Designing a minibinder against a Neisseriaceae nitroreductase family protein

How does a small protein grip a site that mixes exposed strand backbone, greasy helix surfaces and scattered polar groups? Backbone needs hydrogen-bond partners, nonpolar surface needs a close fit, and burying a polar group costs it its water. That is the problem this nitroreductase family protein poses for a 70-residue binder.

Target sequence: MSGAAWGAAEKMDCSHFVVLLSRRQAALQEDYRRRMWADIHGFGPEAVQIREGVFADFARNDFALGESPRAFDDWAAKQAYIALANMMTAAALIGIDSTPVEGFNAAEANRLLAEKGLIDPELCQVAVMAAFGYRAAEPRPKTRLPAEEVIRWIE

Starting binder sequence: GSLQLIEVDPLARFGGGNTSVIFVDADGTYYVFVFDSYNVLRKRATFTDPDDVEEFVEENSDEYYEIRIS

All structures and outcomes here are a structural model's predictions, plausible but unverified by experiment. Each variant is built on the current lead, the best design so far, and compared with it.

1. Problem: F23M with R44N: good idea or bad idea for binding? Solution: Neither, really; predicted binding holds steady, and the starting design remains the lead. On the binder's second strand, methionine keeps the target's A90, A91 and I94 but loses I96 and F132, suggesting that a flexible nonpolar chain can serve here. Binder R44 only grazes the target, and asparagine makes no lasting contact.

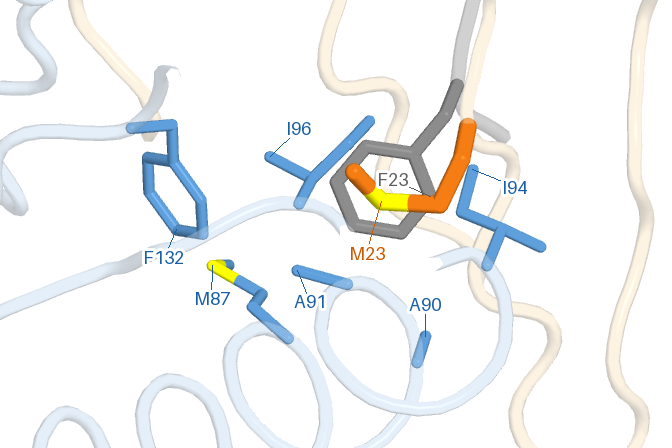
F23M beside target A90, A91, I94, I96 and F132, with the old side chain gray, the new one orange and target residues blue. Each close-up shows one of several predicted models, with close polar atoms joined by dashes; only those that persist from model to model count as bonds in the text.

2. Problem: Assess whether Q4D with I67L damages binding. Solution: It doesn't; predicted binding is stable, and the lead stands. Aspartate gives up contact with target H16, but the first strand's backbone still pairs with target F17 and V19, which may matter more. Binder L67 keeps target F132 and trades H16 and M87 for V18.

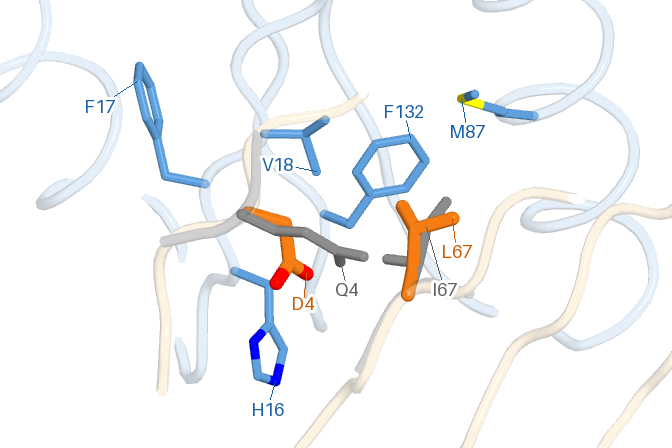
Q4D and I67L with target H16, F17, V18, M87 and F132.

3. Problem: What happens to affinity when V32A is introduced? Solution: Predicted affinity holds steady, and the edit is left behind. Neither side chain at this third-strand position has a lasting target contact, so trimming it probably costs the interface little.

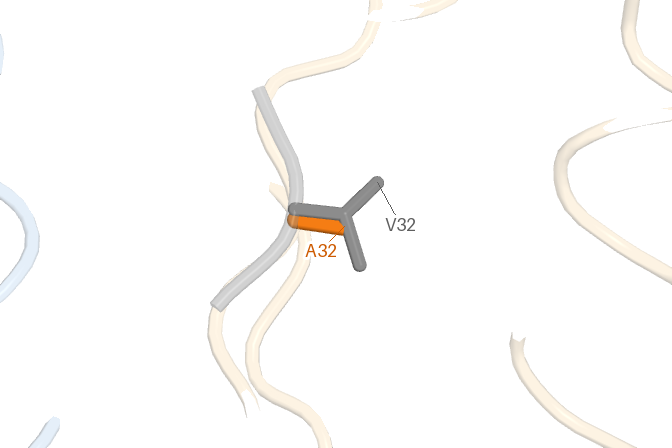
V32A, with no target residue near enough to draw.

4. Problem: D62Q with I69Y: good idea or bad idea? Solution: Neither; modelled binding is about the same, so the lead stays. Both edits lie in binder loops. Glutamine settles against target H41, and tyrosine adds target I94 to its neighbours I96 and Y134. Extra contact need not bring a gain.

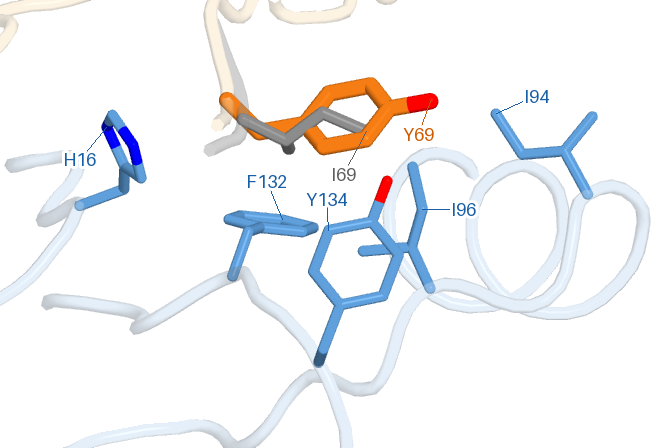
I69Y with target H16, I94, I96, F132 and Y134.

5. Problem: Assess whether R13Y with V24I damages binding. Solution: It doesn't; predicted binding improves, and this becomes the current lead. In the loop after the binder's first strand, arginine rests on target I82 alone, while tyrosine also covers Q79 and A83. A flat ring plausibly suits this helix face. Binder position 24 has no steady contact either way, though its share cannot be separated.

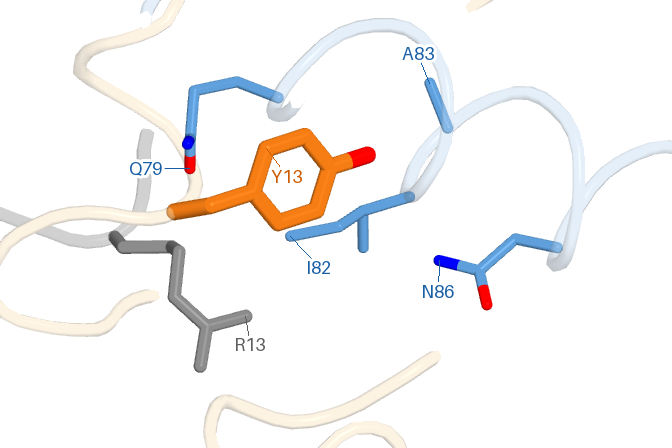
R13Y with target Q79, I82, A83 and N86.

6. Problem: What happens to affinity with P10K and Y13W? Solution: Predicted affinity falls, and both edits are dropped. Binder P10 nestles against target L28, W75, A76 and Q79, whereas lysine merely brushes Y32 and H41. Tryptophan moves over to target V54, F55, F58 and W75, and binder L11 loses several partners. The loop appears to rearrange, and either edit could be responsible.

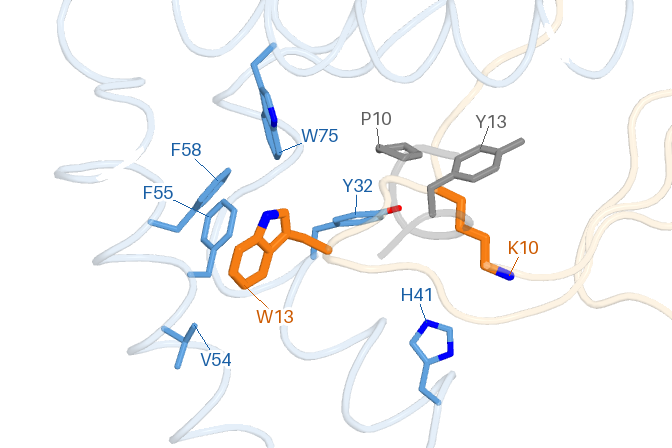
Y13W and P10K, with the old binder laid onto the new pose, beside target Y32, H41, V54, F55, F58 and W75.

7. Problem: V8T: good idea or bad idea? Solution: Bad idea, by the prediction; binding drops, and valine stays. Just past the binder's first strand, valine touches target A80 and A83. Threonine gains target L20 and a hydrogen bond to the L21 backbone, but loses A83, as does binder Y13. The new bond probably fails to repay burying a hydroxyl among nonpolar groups.

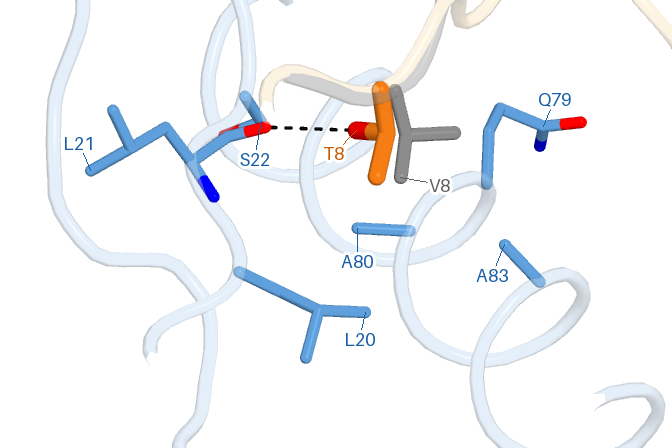
V8T with target L20, L21, A80 and A83.

8. Problem: Assess whether E63Q damages binding. Solution: It doesn't; computed binding is stable, and the lead is unchanged. Glutamate on the binder's fifth strand leans on target H41, while glutamine finds no steady partner. That contact seems dispensable.

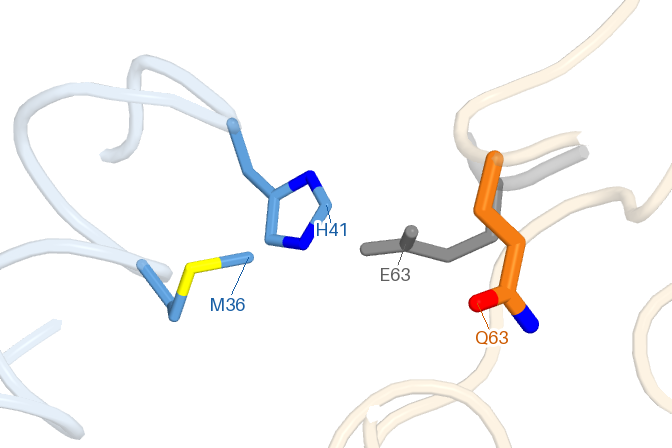
E63Q with target M36 and H41.

9. Problem: What happens to affinity with F14W and F35Y? Solution: Predicted affinity rises, and both edits join the current lead. In the binder's loop, F14 touches target V54, F55 and F58; tryptophan also reaches W37 and W75, apparently filling this aromatic pocket better. On the third strand, tyrosine keeps contact with target N86 and adds a hydrogen bond to its backbone. Either or both may help.

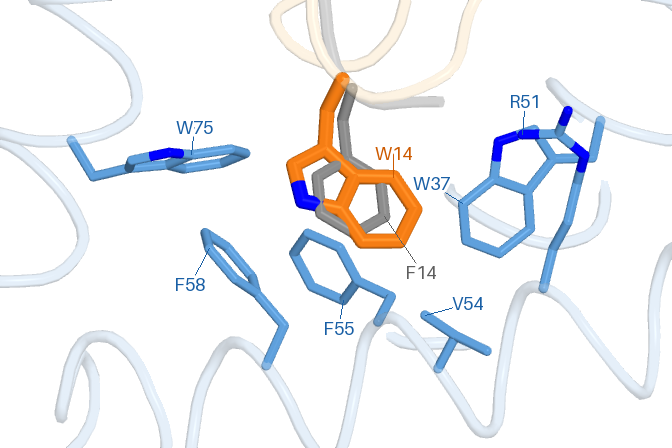
F14W with target W37, V54, F55, F58 and W75.

10. Problem: Q4L with Y13R: good idea or bad idea? Solution: Bad idea, the model says; binding drops sharply, and the lead stands. Leucine preserves the strand pairing and adds target V18. Arginine hydrogen-bonds to target Q79 but gives up the ring's packing on Q79, I82 and A83. Together with variant 5, this points to losing tyrosine as the likelier cause, without isolating it.

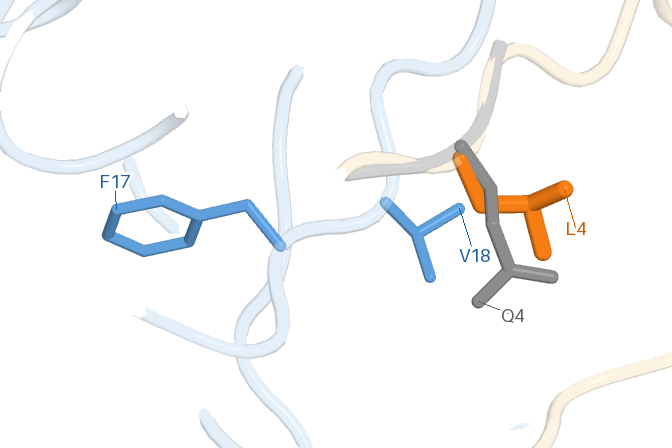
Q4L with target F17 and V18.

11. Problem: Assess whether P10Y with G15W damages binding. Solution: It does; predicted binding suffers badly, and neither edit is kept. Tyrosine leaves proline's niche for target Q79, I82 and A83. Tryptophan loses glycine's backbone hydrogen bond to target R51 and lies against Y32, R33, M36, W37 and H41, while binder L11 loses the first three. Proline's rigidity and glycine's freedom may both help shape this loop.

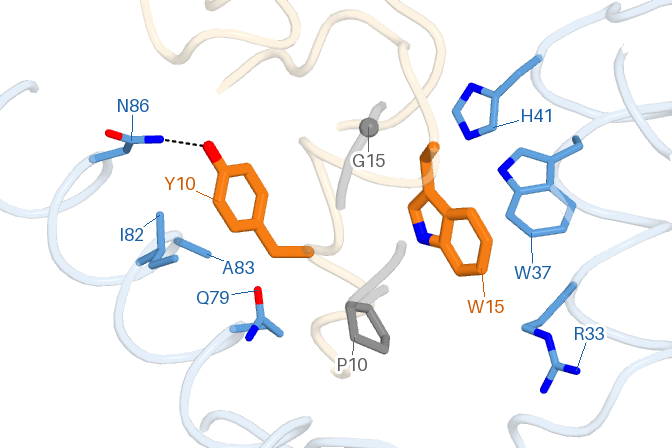
P10Y and G15W with target R33, W37, H41, Q79, I82 and A83.

12. Problem: What happens to affinity with W14Q? Solution: Predicted affinity falls, so tryptophan stays. Glutamine keeps only target W75, losing W37, V54, F55 and F58. A smaller, polar side chain probably leaves this greasy pocket underfilled.

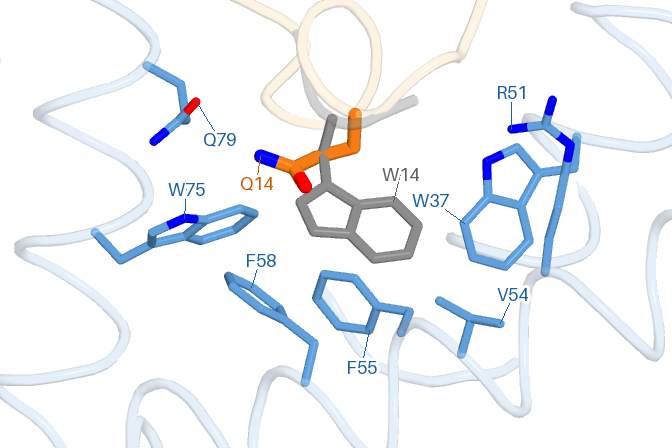
W14Q with target W37, V54, F55, F58 and W75.

13. Problem: D9V with D62E: good idea or bad idea? Solution: Bad idea, as modelled; binding drops steeply, and the lead is retained. Valine still touches target M36 but cannot make aspartate's hydrogen bond to Y32, and nearby binder L11 and Y13 lose contacts. Binder position 62 touches target H41 before and after, making a disturbed loop around position 9 the likelier explanation.

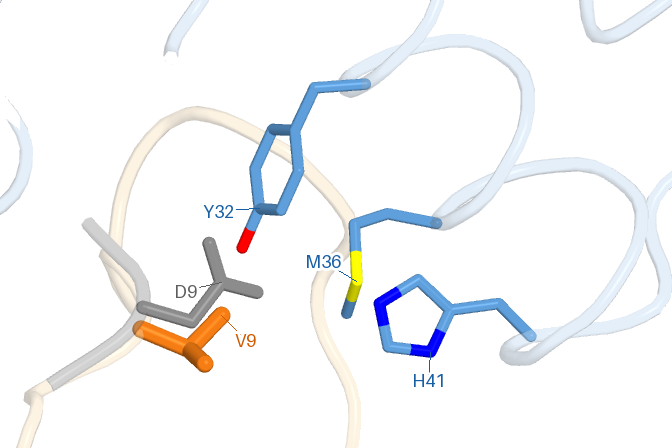
D9V with target Y32, M36 and H41.

14. Problem: Assess whether F23W with Y35I damages binding. Solution: It does; predicted binding is much weaker, and both edits are discarded. Tryptophan gains target I96 but loses M87 and A90, perhaps too bulky for a spot that accepts methionine. Isoleucine cannot hydrogen-bond to the backbone of target N86, and binder N39 loses its bond to that residue too. Either edit could explain the fall.

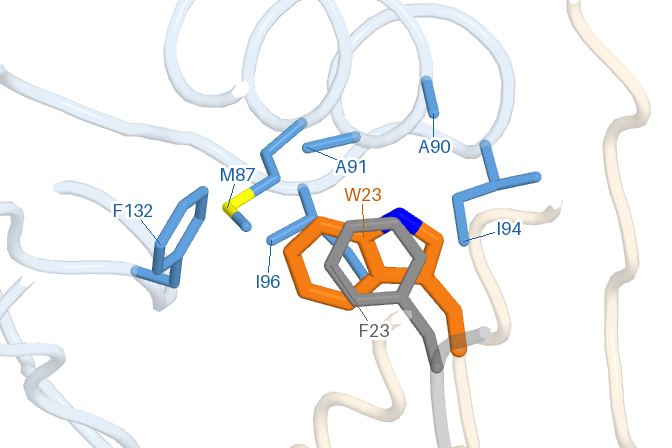
F23W with target M87, A90, A91, I94, I96 and F132.

15. Problem: What happens to affinity with L41F? Solution: Predicted affinity rises, and this becomes the current lead. The loop leucine only skims target L93, and phenylalanine has no steady target contact, so direct contacts don't explain the gain. Elsewhere, binder P10 gains a backbone hydrogen bond to target Q79 and binder E63 meets target I40, hinting at an indirect effect.

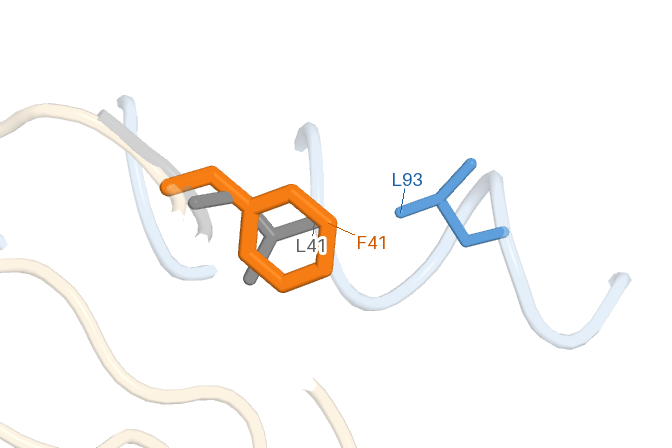
L41F with target L93.

16. Problem: I6H: good idea or bad idea? Solution: Bad idea, by the prediction; binding drops sharply, and isoleucine stays. Histidine keeps the first strand's backbone bonds to target V19 and L21 but loses the packing on V18, L20 and M87. A polar ring seems a poor fit for this nonpolar patch.

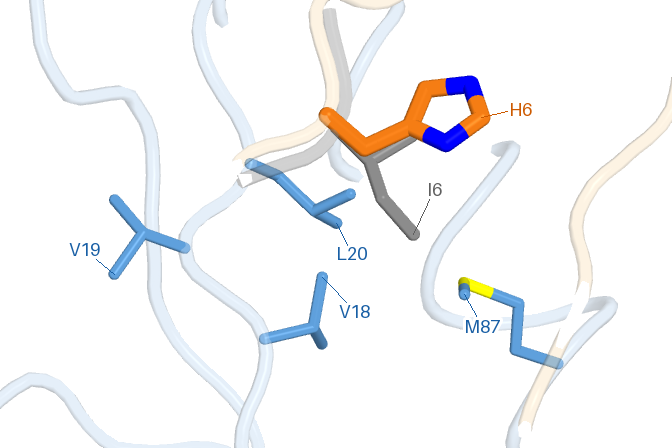
I6H with target V18, V19, L20 and M87.

The best design overall is variant 15, carrying R13Y, F14W, V24I, F35Y and L41F. It is predicted to bind far better than the start, with a confidently modelled interface.

Final binder sequence: GSLQLIEVDPLAYWGGGNTSVIFIDADGTYYVFVYDSYNVFRKRATFTDPDDVEEFVEENSDEYYEIRIS

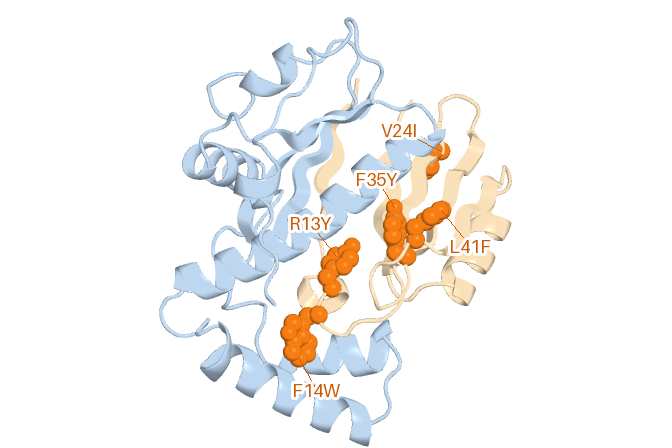
The final complex, with the target pale blue, the binder pale orange and side chains that differ from the start as orange spheres.

So what does this target want? The predictions favor a binder strand paired with the target's backbone from F17 to L21, with branched nonpolar side chains at binder positions 6 and 8. In the following loop, they favor a large aromatic at 14 for the pocket between target W37 and W75, and tyrosine at 13 over target Q79, I82 and A83. Binder D9, P10 and G15 look worth keeping, though each was changed only alongside another edit.

On the binder's sheet, the predictions favor phenylalanine or methionine at 23 against target A90, A91 and I94, and tyrosine at 35 beside target N86. They also favor phenylalanine at binder position 41, for unclear reasons. They disfavor polar replacements at binder positions 6, 8 and 14, and they suggest caution with bulky additions that displace the loop or crowd position 23.